The binder covers a surface made of short helices, the loops beside them and an extended stretch of chain bearing exposed leucines. This surface belongs to the target, a transcriptional regulator from Burkholderiaceae, or possibly one domain of it.

Target sequence: MNSTPLEPGNRDLEAAVAAFPSMTAMARELGLSGYQVIQDWVRRGIVPAEHCPEIEKRTGIRCEKLNPKIDWAYLRSTSLDLAEVPARAVASDATDDVQPPVGTADRKGMA

The starting design is an 83-residue minibinder with four helices: SFSAKERRRLTLKAMKEFLRTIAEASGDPEAYDRLLNILTRVMEQAGKGDPAEAILRVIRARLGEKYAQLFEVIVEETFREAQ

Predicted structure:
Amino acid sequence: MNSTPLEPGNRDLEAAVAAFPSMTAMARELGLSGYQVIQDWVRRGIVPAEHCPEIEKRTGIRCEKLNPKIDWAYLRSTSLDLAEVPARAVASDATDDVQPPVGTADRKGMA
Amino acid sequence: SFSAKERRRLTLKAMKEFLRTIAEASGDPEAYDRLLNILTRVMEQAGKGDPAEAILRVIRARLGEKYAQLFEVIVEETFREAQ
Repeated sequence: MNSTPLEPGNRDLEAAVAAFPSMTAMARELGLSGYQVIQDWVRRGIVPAEHCPEIEKRTGIRCEKLNPKIDWAYLRSTSLDLAEVPARAVASDATDDVQPPVGTADRKGMA
Repeated sequence: SFSAKERRRLTLKAMKEFLRTIAEASGDPEAYDRLLNILTRVMEQAGKGDPAEAILRVIRARLGEKYAQLFEVIVEETFREAQ
């Protein structure tokens, strides 16, 4: 049901970090505020999900190893059909959008 | 604790991280722009409610529990990093 708990000594994460010339270089390439962010990831044994795909692309270390809390296989296998994003949850507030007199095209939509 | 303004900013950040993650993992870049527009409006129209909860409700209902779990993890990480 839930993701795998964090484990100390994530060797795959350490290997991913080692694939960069330095933690400073890794932080720059990932757009992080500094190498201390990466040190925290290594200490916790997990990479925040948003950074996993780019690290996998650059290093070959799989997202599943970088962040076991996420079912990456499911995300890769599922096509997102976002045309059916629920208008009801949006529409309960979106119907008060200030675009009521749309005479031509509803450019802002009711989304 | 965070102010309402800080909660909205952090929620927007988490939402963008979520969308980038699923677009990159699934290889569906068109999903990013459509969802970004819709979910941003959901967040902004949460009123006095929790914007992250409003977004989570929409994600769970239409994308399913696995995507909801991803969003929850990203929100937790985003707010923890901000402390």

All structures here are modeled, so every effect on binding is a prediction rather than a measurement. Each step alters the parent, meaning the best design so far. Substitutions are always in the binder, and target residues are labeled as such.

Step 1 changes K to E at position 66, in helix 4, and computed binding goes down. K66 lies against target D71 and Y74 and forms a salt bridge with the aspartate. The variant has no reliable pose, so repulsion between the acids is only a plausible explanation. The parent keeps K66.

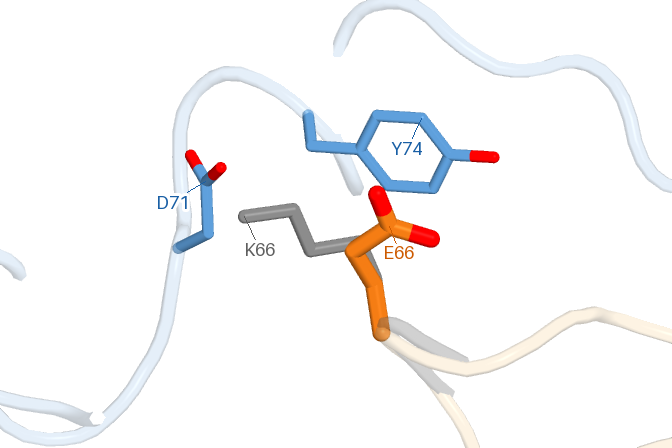
K to E at position 66, overlaid on the parent's pose near target D71 and Y74, with the old side chain gray, the new one orange and target residues blue. Throughout, dashed lines are the polar contacts of just the one model drawn; the text follows the consensus of the predictions, so the two can differ.

Step 2 combines R to Y at position 41 with R to K at position 62, and is expected to reduce affinity greatly. R41, in helix 2, has no lasting target contact, while R62, in helix 3, rests against target V85. The variant cannot be placed with confidence, and neither substitution can be blamed alone. Both are dropped.

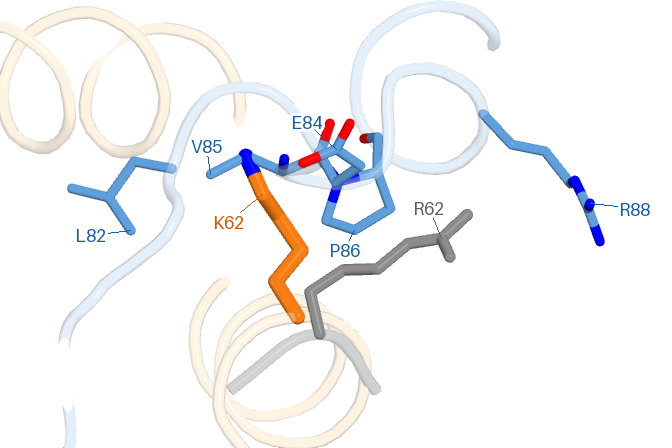
R to K at position 62, overlaid on the parent's pose near target L82, E84 and V85.

With I to A at position 22 in step 3, computed binding goes up sharply. Both side chains meet target L80 from helix 1, but the pose shifts: binder R20 gains a hydrogen bond to the backbone of target E50, and binder S26 reaches target L80. The smaller alanine probably lets the helix settle where branched isoleucine holds it off. This variant becomes the parent.

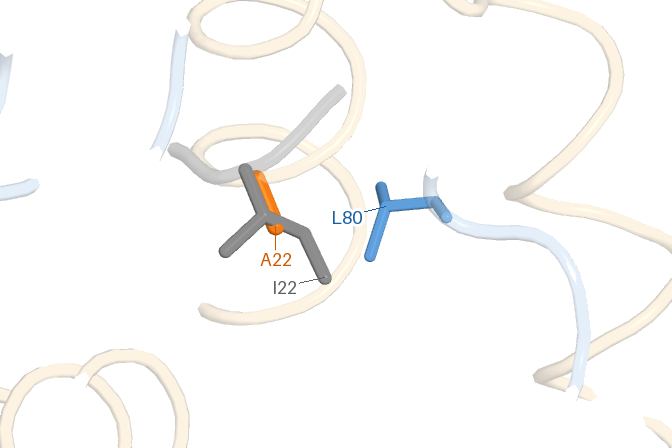
I to A at position 22, beside target L80.

Step 4, L to F at position 70 in helix 4, is expected to reduce affinity. Leucine contacts target I70, and the ring adds target L75. Elsewhere, binder R20 and R34 lose their hydrogen bonds to the target backbone, and binder E17 comes near the like charge of target E50. The extra bulk may disturb the wider fit. L70 stays.

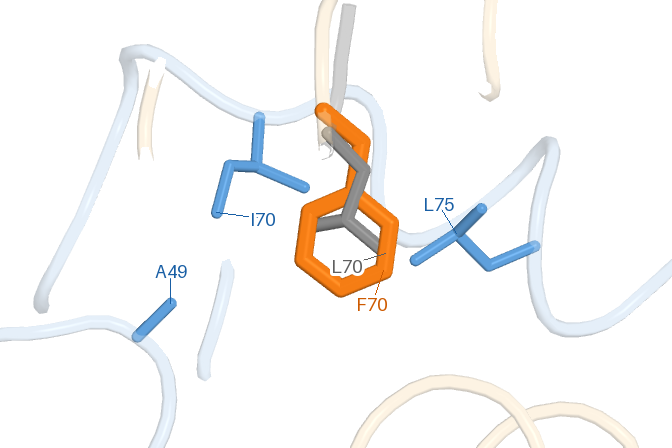
L to F at position 70 near target A49, I70 and L75, with the parent overlaid on the variant's pose.

In step 5, D to K at position 28 accompanies E to N at position 77, and computed binding falls. Loop residue D28 only grazes target L80, and lysine finds no steady partner. In helix 4, E77 pairs with target R44 and lies against target P48, whereas neutral asparagine just brushes target P48 and E50. The lost salt bridge may matter, though its effect is not isolated. Neither substitution is kept.

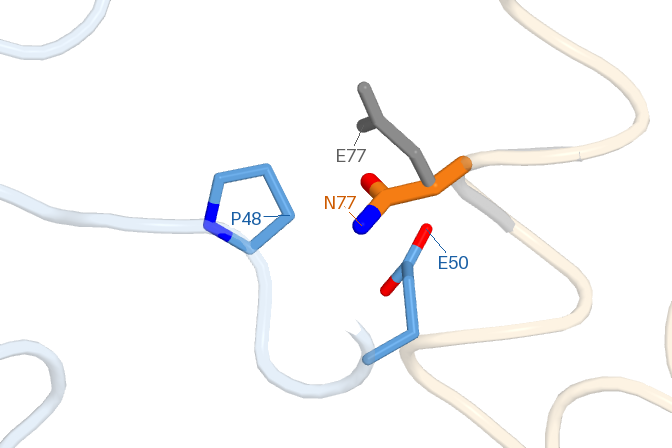
E to N at position 77 near target P48 and E50, with the parent overlaid on the variant's pose.

Step 6 changes A to F at position 23, in helix 1, which lowers computed binding. Either residue makes only glancing contact with target L80. The pose shifts, however, separating binder A25 from target W72 and binder S26 and A31 from target L80. The ring seems to unsettle existing packing without adding its own, and the parent stands.

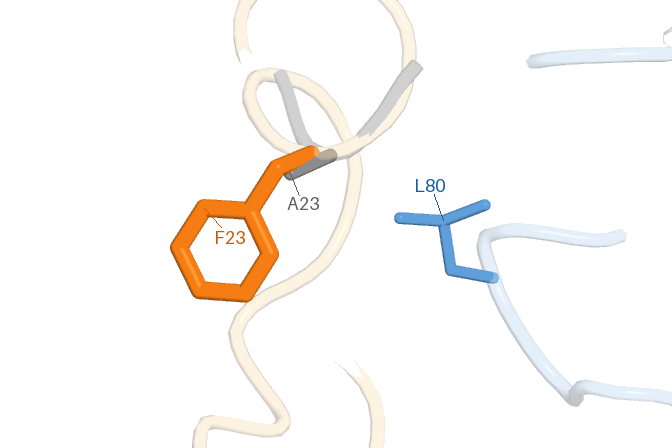
A to F at position 23 near target L80, with the parent overlaid on the variant's pose.

Step 7 pairs L to I at position 63 with Y to W at position 67, and predicted affinity drops. In helix 3, isoleucine keeps the contact with target L80 and adds target L82. In helix 4, tryptophan still hydrogen-bonds to target T78, but loses tyrosine's packing against target Y74 and its bond to the backbone of target L75. The larger ring may fit less well, although either substitution could be responsible. Both are set aside.

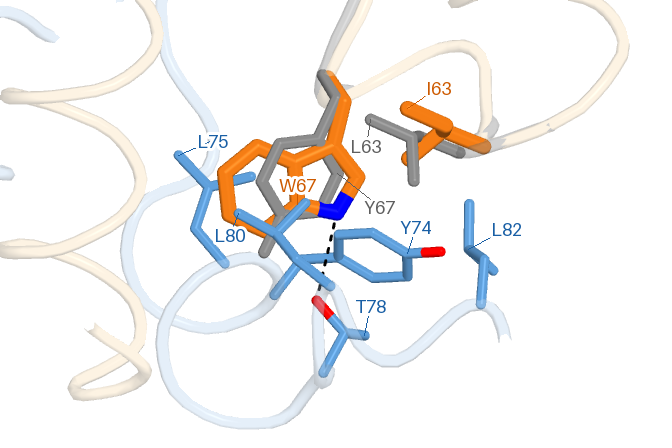
L to I at position 63 and Y to W at position 67 near target Y74, L75, T78, L80 and L82, with the parent overlaid on the variant's pose.

S to T at position 26, in step 8, leaves computed binding about the same. Serine contacts target L80 from helix 1, while threonine only skims target L75, T78 and L80. Binder Y67 also loses its bond to the backbone of target L75. Either small polar residue appears acceptable, and S26 remains.

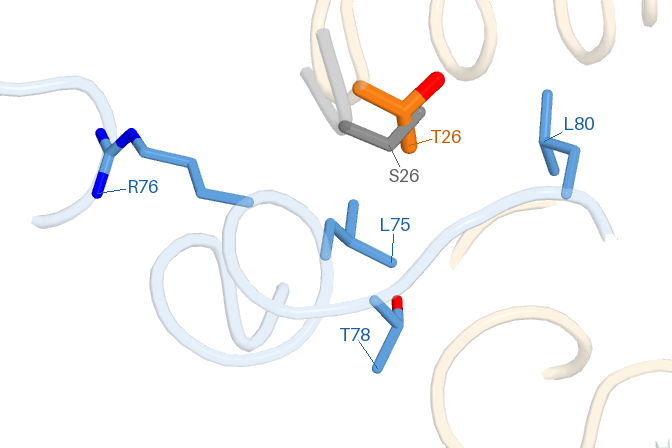
S to T at position 26, with target L75, R76, T78 and L80.

Step 9 makes two helix 1 substitutions, E to K at position 24 and S to K at position 26, and computed binding goes down steeply. K24 still touches target P53, but cannot keep glutamate's salt bridge to target K57. K26 gains hydrogen bonds to the backbone of target R76 and T78, while binder R20 and R34 lose their backbone bonds. Charge reversal, added length or both may outweigh the gains. The parent is unchanged.

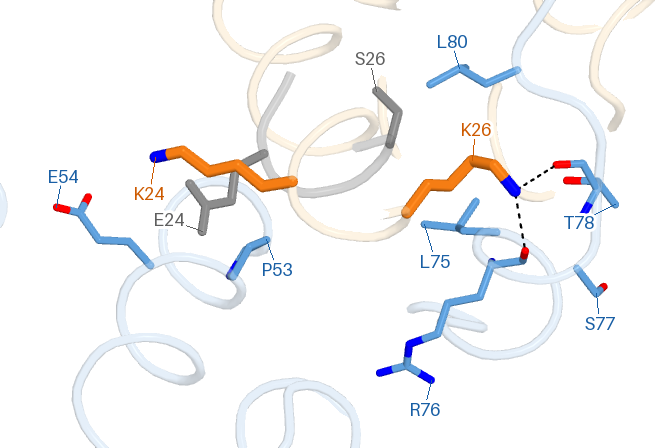
E to K at position 24 and S to K at position 26, with target P53, R76, T78 and L80.

Step 10, K to M at position 66, is expected to reduce affinity greatly. Methionine has roughly lysine's reach but no charge to pair with target D71. The variant yields no trustworthy pose, so contacts cannot establish why the drop is so large. K66 is retained.

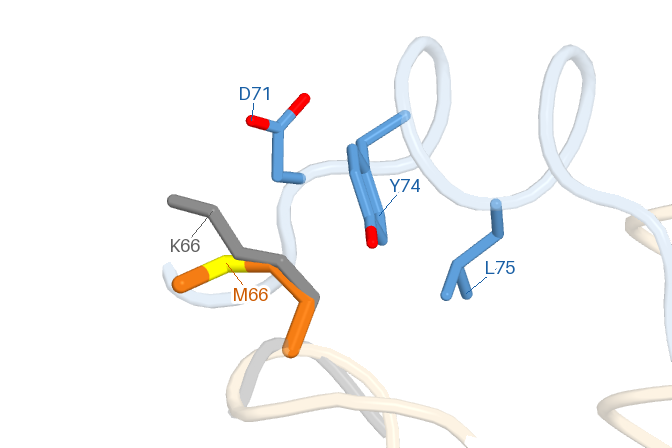
K to M at position 66, with target D71, Y74 and L75.

Step 11, L to N at position 35 in helix 2, is expected to enhance affinity greatly. Leucine packs against target L80 and L82. Asparagine keeps that packing and also hydrogen-bonds to the backbone of both residues, while binder I38 gains contact with target A83. An extended loop exposes backbone groups that an amide can satisfy and a hydrocarbon cannot, which likely explains the gain. This variant is the new parent.

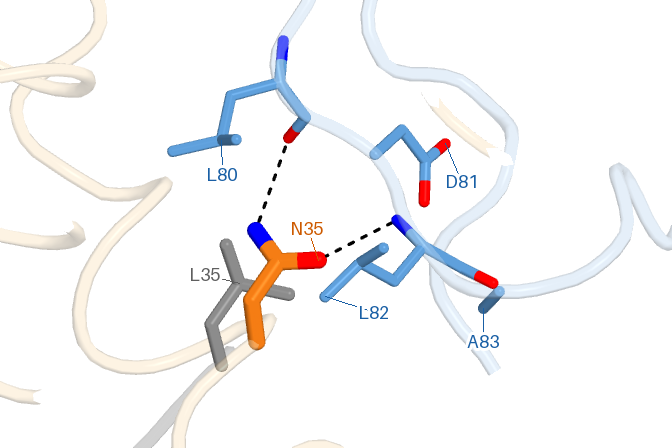
L to N at position 35, with target L80, D81, L82 and A83.

In step 12, E to K at position 17 comes with L to A at position 63, and computed binding goes up. In helix 1, K17 replaces an acid beside target E50 and forms a salt bridge with it. A63 gives up leucine's packing on target L80, D81 and L82, leaving only faint contacts. Binder R20 also pairs with target E50, and binder D28 hydrogen-bonds to target S79. Better charge matching and more room for the target loop could each contribute. Both substitutions pass into the parent.

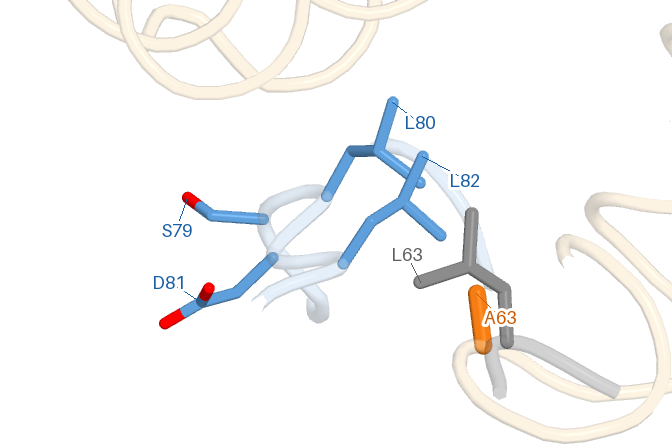
L to A at position 63, with target S79, L80, D81 and L82.

Step 13 changes K to L at position 66, and predicted affinity holds steady. Leucine lies against target D71 and Y74 as lysine does, without the salt bridge. That bridge thus appears dispensable in this parent. Glutamate and methionine are tested in earlier parents, so the contrast may reflect the surrounding interface as much as the side chain. K66 stays.

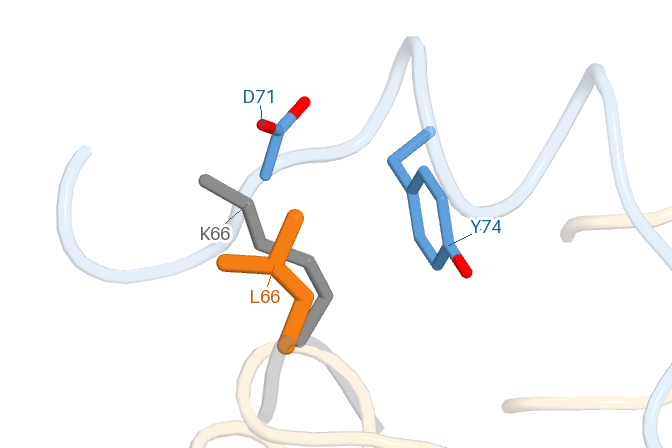
K to L at position 66, beside target D71 and Y74.

With L to Y at position 70 in step 14, computed binding goes down. Like phenylalanine, tyrosine reaches target L75 as well as target I70. Meanwhile binder E24 parts from target P53, and binder A25 from target W72. Both rings cost helix 1 some contacts, suggesting that this site suits a leucine-sized residue. The substitution is dropped.

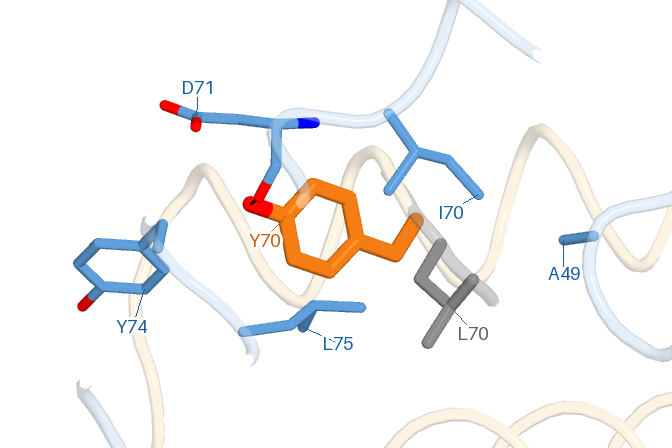
L to Y at position 70 near target A49, I70, Y74 and L75, with the parent overlaid on the variant's pose.

Step 15, R to I at position 34 in helix 2, has little effect on computed binding. Arginine's hydrogen bond to the backbone of target L80 disappears, and isoleucine makes no stable contact. Binder I38 gains target A83, so the bond may be either minor or compensated. The parent keeps R34.

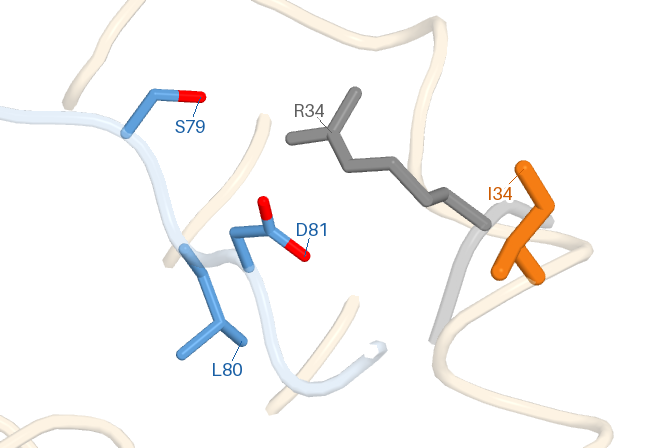
R to I at position 34, with target S79, L80 and D81.

For V to L at position 73 in step 16, expected affinity is essentially unchanged. Both residues sit against target K69 and I70 from helix 4, so the site seems to accept either aliphatic shape. The salt bridge from binder R20 to target E50 is lost without evident cost. V73 remains.

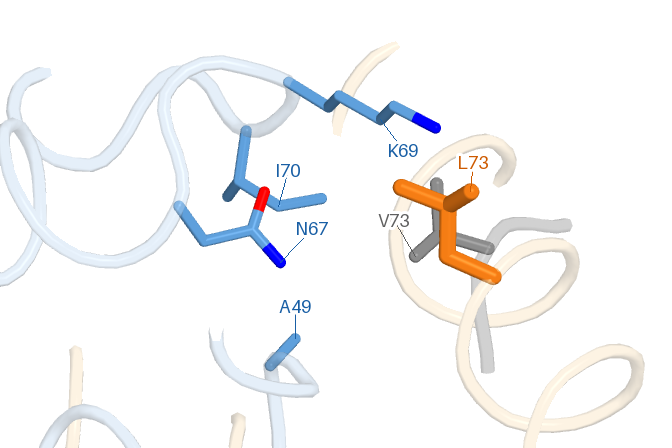
V to L at position 73, with target A49, N67, K69 and I70.

Step 17 joins Q to E at position 69 with E to D at position 76, both in helix 4, and computed binding stays level. Q69 hydrogen-bonds to the backbone of target K69, whereas glutamate only brushes that region. E76 scarcely reaches the same lysine, and the shorter aspartate has no steady contact. A nearby opposite charge evidently does not guarantee a salt bridge. Neither substitution is carried forward.

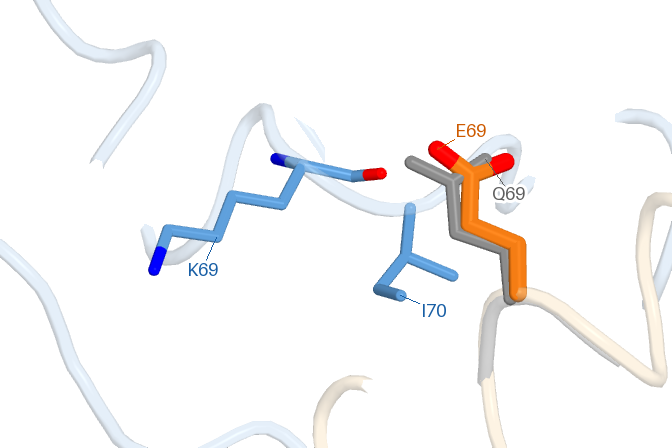
Q to E at position 69, beside target K69 and I70.

R to M at position 20, in step 18, leaves predicted affinity much as it is. Arginine's salt bridge from helix 1 to target E50 goes, and methionine finds no regular partner. Binder K17 may be enough to complement that acid. R20 is retained.

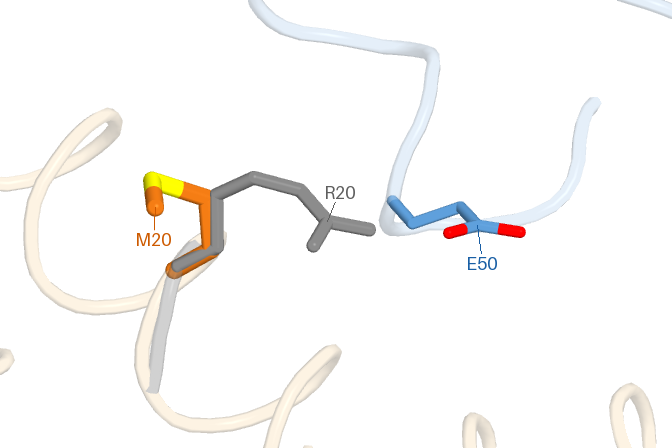
R to M at position 20, beside target E50.

Step 19 changes E to K at position 76, and computed binding hardly moves. Glutamate's faint contact with target K69 vanishes, and small gains and losses occur elsewhere, mostly along the target's extended loop. Tolerance of a reversed charge suggests that this position is peripheral. The parent stands.

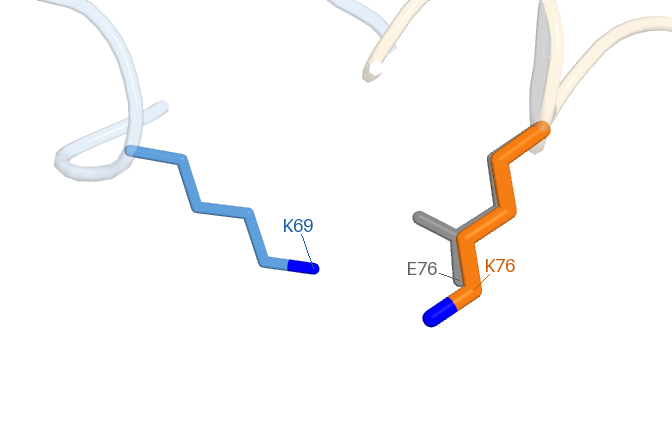
E to K at position 76, beside target K69.

The best design overall comes from step 12 and has a confidently modeled interface, with computed binding far above that of the start. It carries E to K at position 17, I to A at position 22, L to N at position 35 and L to A at position 63.

Final sequence: SFSAKERRRLTLKAMKKFLRTAAEASGDPEAYDRNLNILTRVMEQAGKGDPAEAILRVIRARAGEKYAQLFEVIVEETFREAQ

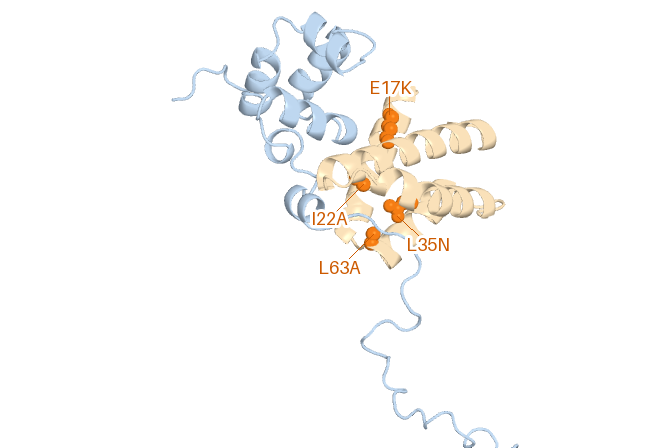
The whole final complex, with the target pale blue, the binder pale orange and side chains that differ from the start as orange spheres.

The predictions favor a binder that accommodates the target loop around L80 and L82 and engages both its side chains and its backbone. The clearest preferences are a small residue at binder position 22 and a hydrogen-bonding asparagine at position 35. Lysine at position 17, facing target E50, and alanine at position 63 are favored as a pair. Binder R62 also holds the loop in the model, bonding to the backbone of target L82 and pairing with target E84.

Across the target's helical surface, the favored design places binder T21 and A25 against target W72, binder Y67 against target Y74 and L75, and aliphatic residues at positions 70 and 73 against target I70. Position 66 is safest as lysine, although leucine is tolerated in the best design. Positions 20, 34, 69 and 76 accept the substitutions tried.

The predictions disfavor aromatic rings at position 70, phenylalanine at position 23 and, in the parents tested, glutamate or methionine at position 66. Paired substitutions also caution against lysines at positions 24 and 26 and against replacing binder R62, Y67 or E77, without isolating a cause. An added local contact is a poor guide to predicted affinity unless the rest of the interface is weighed with it.